Q: The target is the ribosomal silencing factor RsfS from Gammaproteobacteria: MQIDALKTLVIEALEDVKANDITMLDVSRLTSVTDWMVVASGTSSRHISALANSVITAAKENGVPPLGVEGENGADWVLVDLGDLVVHLMLPQTRELYDLERLWADLPTDSTDVGAGECAEDGAEEVGEEVKA

The starting antibody Fv, with chains H: and L: each numbered sequentially, is: VH: QVQLVQSGAEVKKPGASVKVSCKASGYSFTYSFFHWVRQAPGQGLEWMGRILIFLGNIKYAPRLQDRVTMTRDTSTSTVYMELSSLRSEDTAVYYCARIPLPQPKEIYWGQGTTVTVSS VL: DVVMTQSPLSLPVTLGQPASISCKSSQSVLMSHGMNALNWFQQRPGQSPRRLIYEASNRSSGVPDRFSGSGSGTDFTLKISRVEAEDVGVYYCMQSLHIPETFGQGTRLEIK

Co-folded model of the target and the binder:
Amino acid sequence: MQIDALKTLVIEALEDVKANDITMLDVSRLTSVTDWMVVASGTSSRHISALANSVITAAKENGVPPLGVEGENGADWVLVDLGDLVVHLMLPQTRELYDLERLWADLPTDSTDVGAGECAEDGAEEVGEEVKA
Amino acid sequence: QVQLVQSGAEVKKPGASVKVSCKASGYSFTYSFFHWVRQAPGQGLEWMGRILIFLGNIKYAPRLQDRVTMTRDTSTSTVYMELSSLRSEDTAVYYCARIPLPQPKEIYWGQGTTVTVSS
Amino acid sequence: DVVMTQSPLSLPVTLGQPASISCKSSQSVLMSHGMNALNWFQQRPGQSPRRLIYEASNRSSGVPDRFSGSGSGTDFTLKISRVEAEDVGVYYCMQSLHIPETFGQGTRLEIK
Repeated sequence: MQIDALKTLVIEALEDVKANDITMLDVSRLTSVTDWMVVASGTSSRHISALANSVITAAKENGVPPLGVEGENGADWVLVDLGDLVVHLMLPQTRELYDLERLWADLPTDSTDVGAGECAEDGAEEVGEEVKA
Repeated sequence: QVQLVQSGAEVKKPGASVKVSCKASGYSFTYSFFHWVRQAPGQGLEWMGRILIFLGNIKYAPRLQDRVTMTRDTSTSTVYMELSSLRSEDTAVYYCARIPLPQPKEIYWGQGTTVTVSS
Repeated sequence: DVVMTQSPLSLPVTLGQPASISCKSSQSVLMSHGMNALNWFQQRPGQSPRRLIYEASNRSSGVPDRFSGSGSGTDFTLKISRVEAEDVGVYYCMQSLHIPETFGQGTRLEIK
């Protein structure tokens, strides 16, 4: 499946179950693990499980069985690895604590300058604006 | 289960550098934070920084950031912490700790690496 | 830096009796959705730390139910309802909301 189709599939699966605050991030310049990260919130562990099941089901029905699923059943954070795209489903407070998407707010609009030497500083996590070192 | 094995004890002179390794086994390396925490003799715990393996994102404790470098090698499932310009007050046990991305069910700790800085 | 202040720093306890440790932070560790980024760790001599409590009140896996955490914002408490011999060690609170993440000074629990 082409990445644009996969992105649409995931967004629709999340919207079908009323995910909150869906954010999609191009991470291809930060890591070789995947190309896209999707972060979305559920209101409860049960809601997160439902969101995860919606994504998993939609992906399987479209020939993209997940490579891995972490944090199922009662978790406040579930990760669904679809290869070229990874989905993070989180309670809002867990999302605040780990702040995965704040890393992007600190990046230049042109992400070609990101992450020099693996010690790239993402800026002060709470203050923003610094380039990840 | 998950096991973190750190490199052996080091004795260093002031001004040198030390590089401590932390090798993960039995679990996915990629979807984790790794933290480094040190403990001087008879003292409490001091957080040094963390690295998110998946994104390569690093946060350092500000007072150490000019001397500490954290790196990762995904092919060997190993994280490294290097501390330069060593001083006697850097004498401590250095711990790595792993927190899996989806929920901290448990924090996994390395056994600790003793670094002694003496003239 | 957020300063975490524990009291007492030394806690001799009679076996089978309760113990209580206070932790105060210089800044709130309450997240916007009502969860506290506050952890409690136990460290036995010569061993790595072990997390007991996360999010102020949730026990980590395998932690006996005689351990409980409470509090919010800046004031937190770890309680042990009945101290057992295996509970000897140093206990640390730690905040994980603000950079740098910081620990309290530690409380040494000993059996009288």

A: All structures and outcomes here come from comparing computed predictions, not from measurements.

Q: What does the replacement H:Y31L do?

A: Computed binding goes down, so the start remains the best design so far. In CDR-H1, H:Y31 rests against target L79 and hydrogen bonds to target D81. Leucine has no hydroxyl for that bond, which may explain the loss, though the mutant cannot be placed reliably on the target.

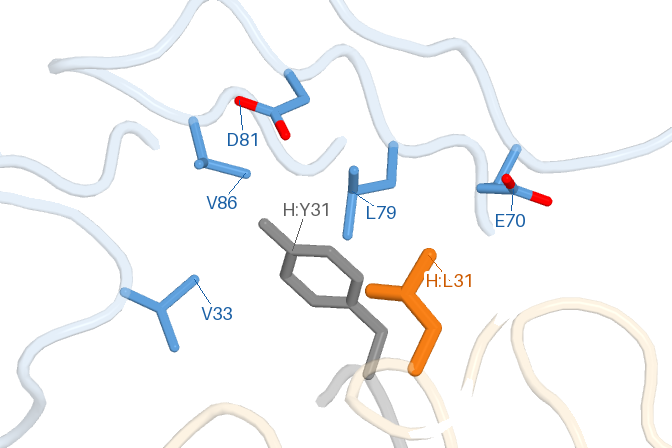
H:Y31L near target L79, D81 and V86, with the old side chain gray, the new one orange and target residues blue. The close-ups each come from a single predicted structure, whose polar contacts are dashed; the text follows the consensus of the predictions, so the two can differ.

Q: And L:M31L, in the light chain?

A: It ranks better and becomes the best design so far. Both side chains at this CDR-L1 position lie against the target's helical residues E96 and L97, and the binder shifts. The unchanged partners offer no clear explanation, but the less flexible leucine may suit that surface better.

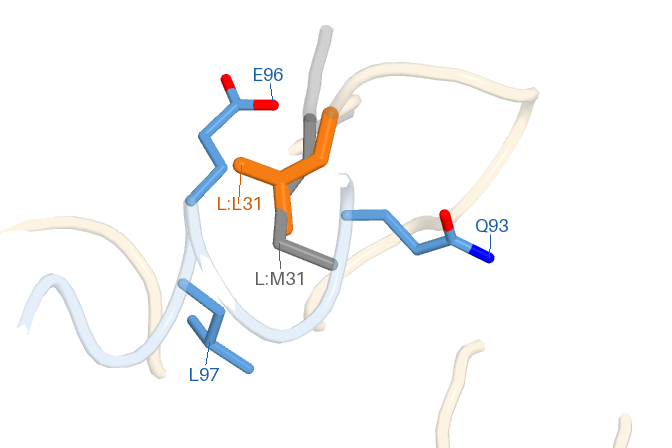
L:M31L beside target Q93, E96 and L97.

Q: How does H:L55T + L:M35S fare?

A: The pair is predicted to impair binding and is dropped. H:L55 in CDR-H2 contacts target V27 and L103, while L:M35 in CDR-L1 contacts target Q93 and L97. Shorter, polar side chains probably cover these largely nonpolar patches less well, but the mutant's placement is uncertain and neither replacement can be blamed alone.

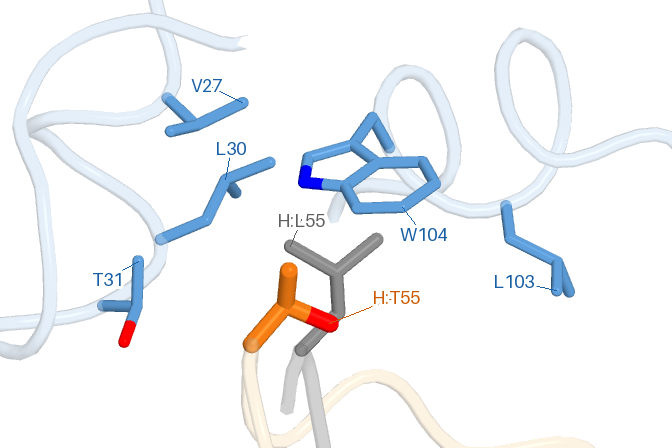
H:L55T with target V27, L30, L103 and W104.

Q: What about H:P104I + L:S96I?

A: Computed binding goes up, and both replacements are carried forward. In CDR-H3, H:I104 sits against target W77 and Y98, as the proline does. In CDR-L3, L:S96 only grazes target L97, whereas isoleucine packs against it. More hydrophobic contact is a plausible reason, although the two contributions cannot be separated.

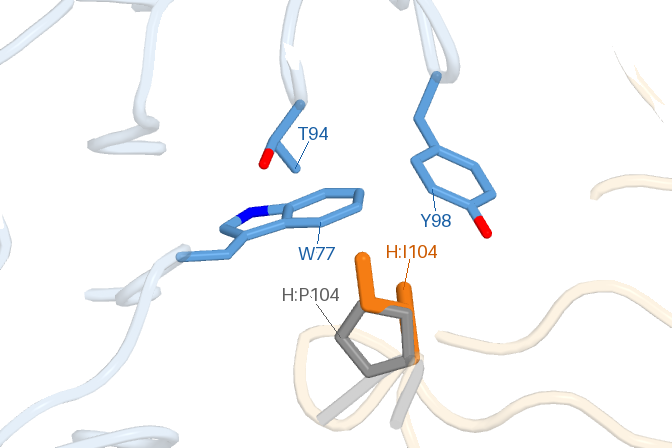
H:P104I next to target W77, T94 and Y98.

Q: What happens with H:P102L + L:A37L?

A: This mutant ranks far worse and is set aside. H:P102 in CDR-H3 nestles against target strand residues E70, W77, V78 and L79, and L:A37 in CDR-L1 touches target L97. No dependable arrangement emerges for the mutant. The leucines may crowd snug sites, or losing proline may alter the loop.

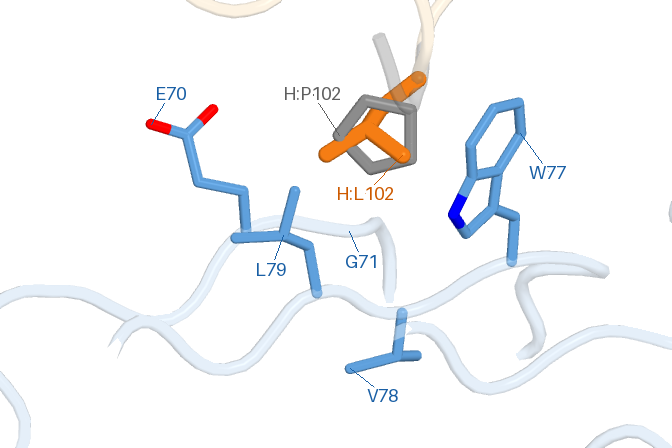
H:P102L among target E70, W77, V78 and L79.

Q: What is the effect of H:L55G?

A: It is expected to reduce affinity, so leucine stays. In the best design so far, H:L55 leans on target V27 and L30. Glycine merely brushes target L30 and T31, and the binder moves. Together with the earlier threonine mutant, this suggests that the position needs a sizeable hydrophobic side chain.

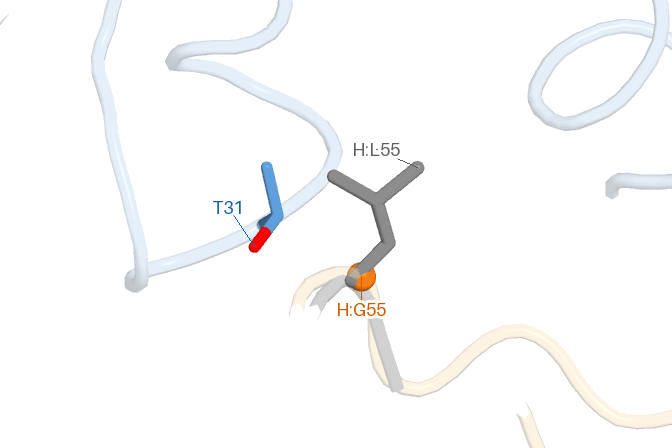
H:L55G near target T31, with the old binder laid onto the new pose.

Q: Where does H:N57W + L:M35W rank?

A: It ranks worse, and neither replacement is kept. H:N57 in CDR-H2 hydrogen bonds to the backbone of target L103 and contacts target L103 and L107. Tryptophan meets target L100 and L103 without that bond. L:W35 retains target Q93 but loses target L97. The binder shifts, gaining some contacts and losing others elsewhere, perhaps to accommodate one or both bulky rings.

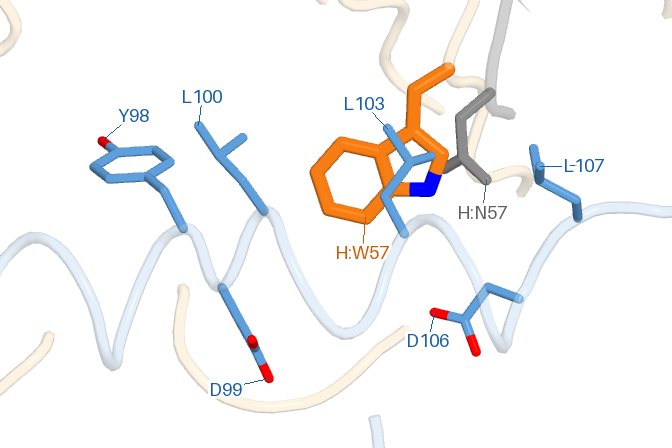
H:N57W with target L100, L103 and L107.

Q: And H:F54A + H:N57D?

A: The pair is predicted to be neutral, leaving the best design so far unchanged. In CDR-H2, alanine keeps the backbone hydrogen bond to target T31 but gives up the ring's packing against target T31, V33 and T34. H:D57 still touches target L103, without the backbone bond or the contact with target L107. Meanwhile H:Y31 gains a bond to target D81 and H:L55 reaches target M37, so gains and losses may cancel.

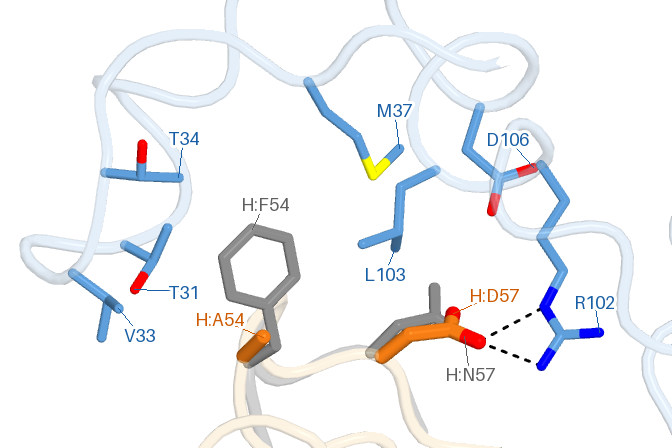
H:F54A + H:N57D with target T31, V33, T34, R102 and L103.

Q: What does H:F54L + H:I104P give?

A: Computed binding goes down, and the mutant is discarded. H:L54 keeps the backbone bond to target T31 but packs only against target V33. With the binder displaced, the restored H:P104 has no consistent partner, whereas isoleucine contacts target W77 and Y98. Thinner packing at either site could be responsible.

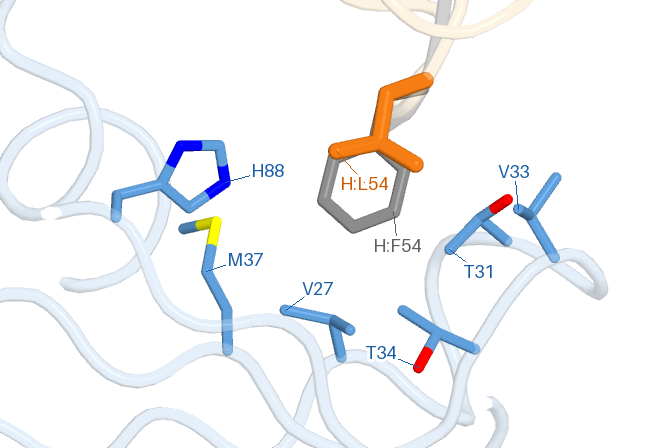
H:F54L near target T31, V33 and T34.

Q: How about H:F54M + H:L101D?

A: It is predicted to be strongly deleterious and is not retained. H:M54 preserves the backbone bond to target T31 and contacts target V33 and V86. In CDR-H3, H:L101 lies against target W77, but aspartate only skims target E70, and the binder docks differently. Trading a hydrophobic contact for a carboxylate near another is a likely cost, though it is not tested alone.

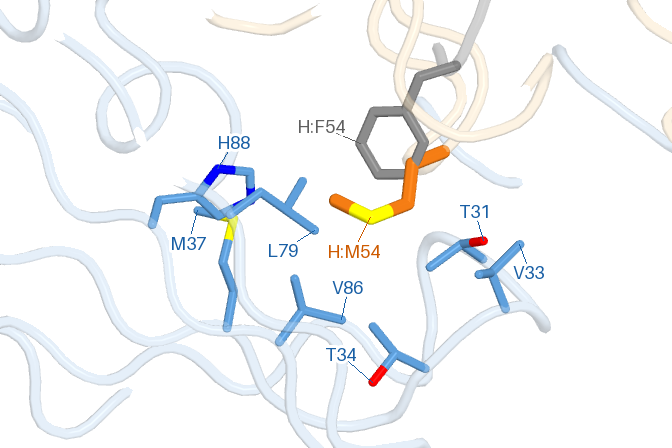
H:F54M with target T31, V33, T34 and V86.

Q: What comes of H:F54Y + H:K59N?

A: This pair is expected to enhance affinity and joins the best design so far. Tyrosine keeps the backbone bond to target T31 and the contacts with target V33 and T34, while adding packing and a hydrogen bond with target H88. Also in CDR-H2, H:K59 has no stable partner, and asparagine lightly touches target L103. As the binder shifts, H:Y31 engages target D81 and H:L55 meets target M37. The new hydroxyl may help, as may removing a positive charge that lies near target R102 in the starting design.

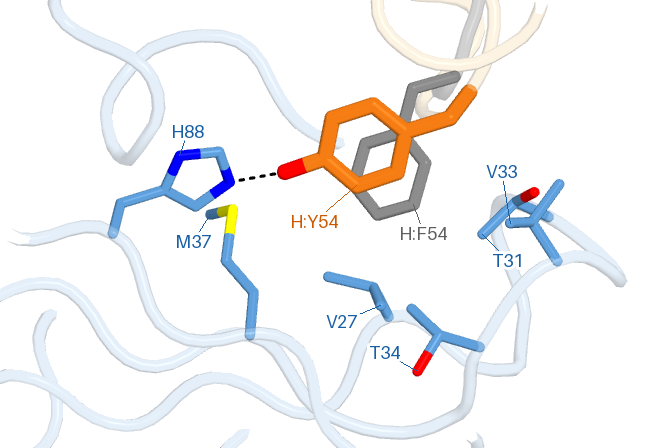
H:F54Y beside target T31, V33, T34 and H88.

Q: What does L:S32M do?

A: Computed binding stays about level, so serine remains. This CDR-L1 serine makes two hydrogen bonds with target E96, one involving backbone. Methionine keeps only the backbone bond but lies along target P92, Q93 and E96, which looks like an even trade.

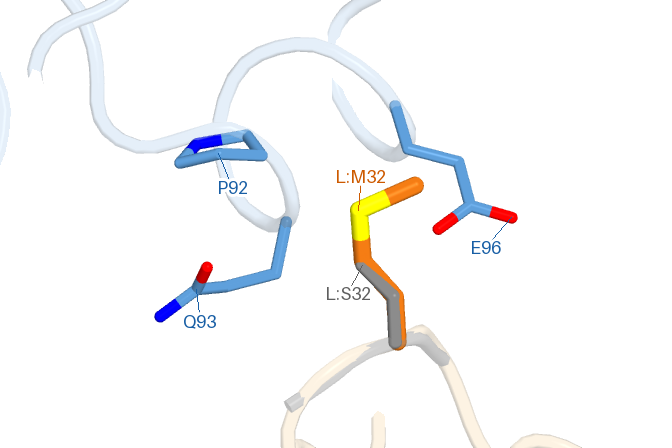
L:S32M alongside target P92, Q93 and E96.

Q: And H:L101W + H:I104V?

A: The combination is predicted to impair binding and is left out. H:W101 extends beyond target W77 to target H88 and L100, while H:V104 keeps target W77 and Y98. H:K105 gains a salt bridge to target D76, but H:Y54 loses both its bond and its packing with target H88. Tryptophan may compete with tyrosine for that histidine, or the smaller valine may fill its site less well.

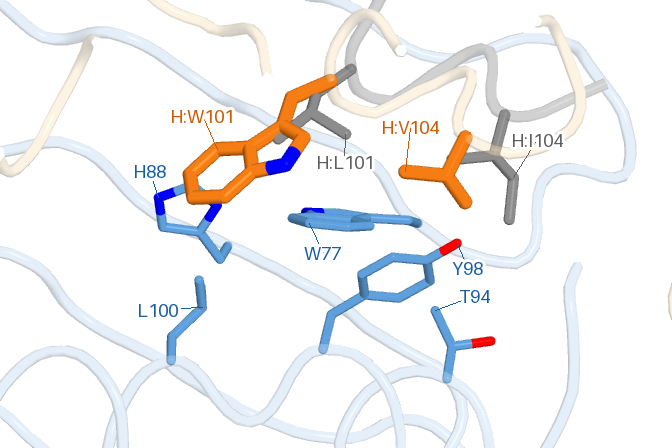
H:L101W + H:I104V with target W77, H88, Y98 and L100.

Q: How does H:N57D do on its own?

A: It is predicted to be beneficial and is carried forward. Asparagine here simply contacts target L103, while aspartate also forms a salt bridge with target R102. The binder resettles, and H:I58 gains a backbone bond to the same arginine, although H:Y31 lets go of target D81. Charge pairing probably drives the gain. In the earlier neutral pair, that bridge is absent and the aromatic ring at H:54 is missing, so the benefit may depend on its neighbours.

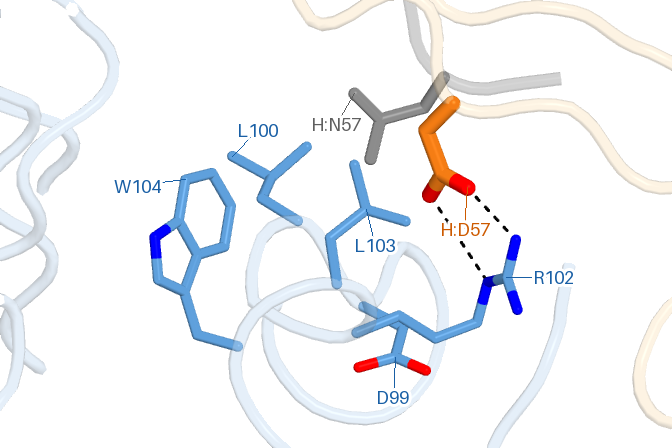
H:N57D near target L100, R102 and L103.

Q: What about L:L97G?

A: It ranks about the same and is not adopted. L:L97 in CDR-L3 hardly reaches the target's own L97, and glycine makes no lasting contact, so there seems to be little to lose. A shift adds backbone bonds from L:S32 and L:H33 to target E96 but separates L:A37 from target L97.

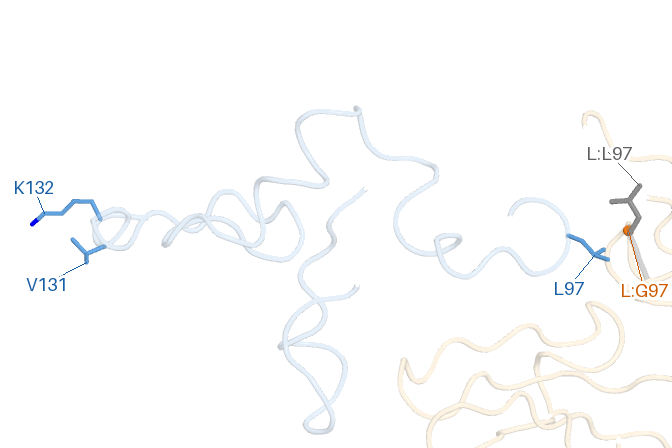
L:L97G with target L97, V131 and K132.

Q: What is predicted for L:H33Y?

A: Computed binding is essentially unchanged, and histidine stays. Either ring at this CDR-L1 position rests on target P92 and Q93, which suggests that the two do the same job. Elsewhere, H:F33 loses its contact with target L100.

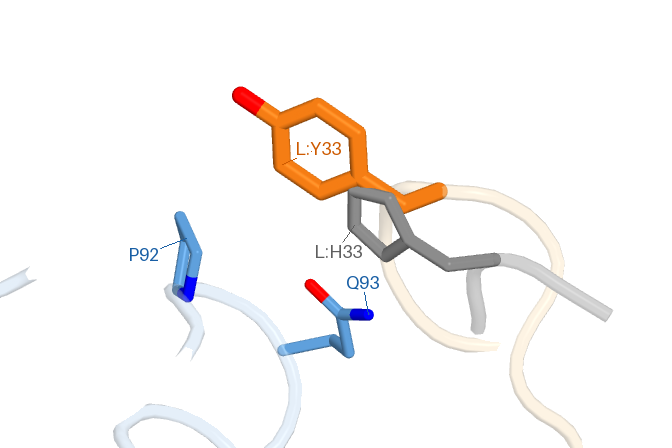
L:H33Y against target P92 and Q93.

Q: Which design ranks best overall?

A: The one carrying H:F54Y + H:N57D + H:K59N + H:P104I + L:M31L + L:S96I. It ranks far better than the start, and its interface is predicted with confidence. Its sequence is: VH: QVQLVQSGAEVKKPGASVKVSCKASGYSFTYSFFHWVRQAPGQGLEWMGRILIYLGDINYAPRLQDRVTMTRDTSTSTVYMELSSLRSEDTAVYYCARIPLPQIKEIYWGQGTTVTVSS VL: DVVMTQSPLSLPVTLGQPASISCKSSQSVLLSHGMNALNWFQQRPGQSPRRLIYEASNRSSGVPDRFSGSGSGTDFTLKISRVEAEDVGVYYCMQILHIPETFGQGTRLEIK

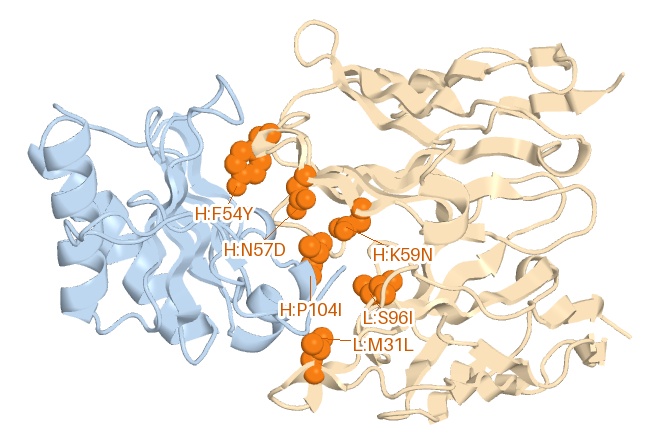
The whole final complex, with the target pale blue, the binder pale orange and side chains that differ from the start as orange spheres.

Q: So what does this target want from a binder?

A: The predictions favor well-fitted hydrophobic side chains at three sites. H:L101, H:P102 and H:I104 gather around target W77, with the isoleucine also reaching target Y98. L:L31, L:M35, L:A37 and L:I96 surround target L97. H:L55 covers target V27, M37 and W104.

Beside these, they favor tyrosine at H:31 against target L79, tyrosine at H:54 bonding to target H88, and aspartate at H:57 paired with target R102, with a neutral residue at H:59. Several of these preferences rest on paired replacements and are less certain individually. L:32, L:33 and L:97 each tolerate the one alternative tried.

The predictions weigh against leucine at H:31 and against stripping the side chain from H:55. Judging from the pairs, they also discourage a negative charge at H:101, leucines at H:102 and L:37, and tryptophans at H:57, H:101 and L:35, even where the larger ring reaches more of the target.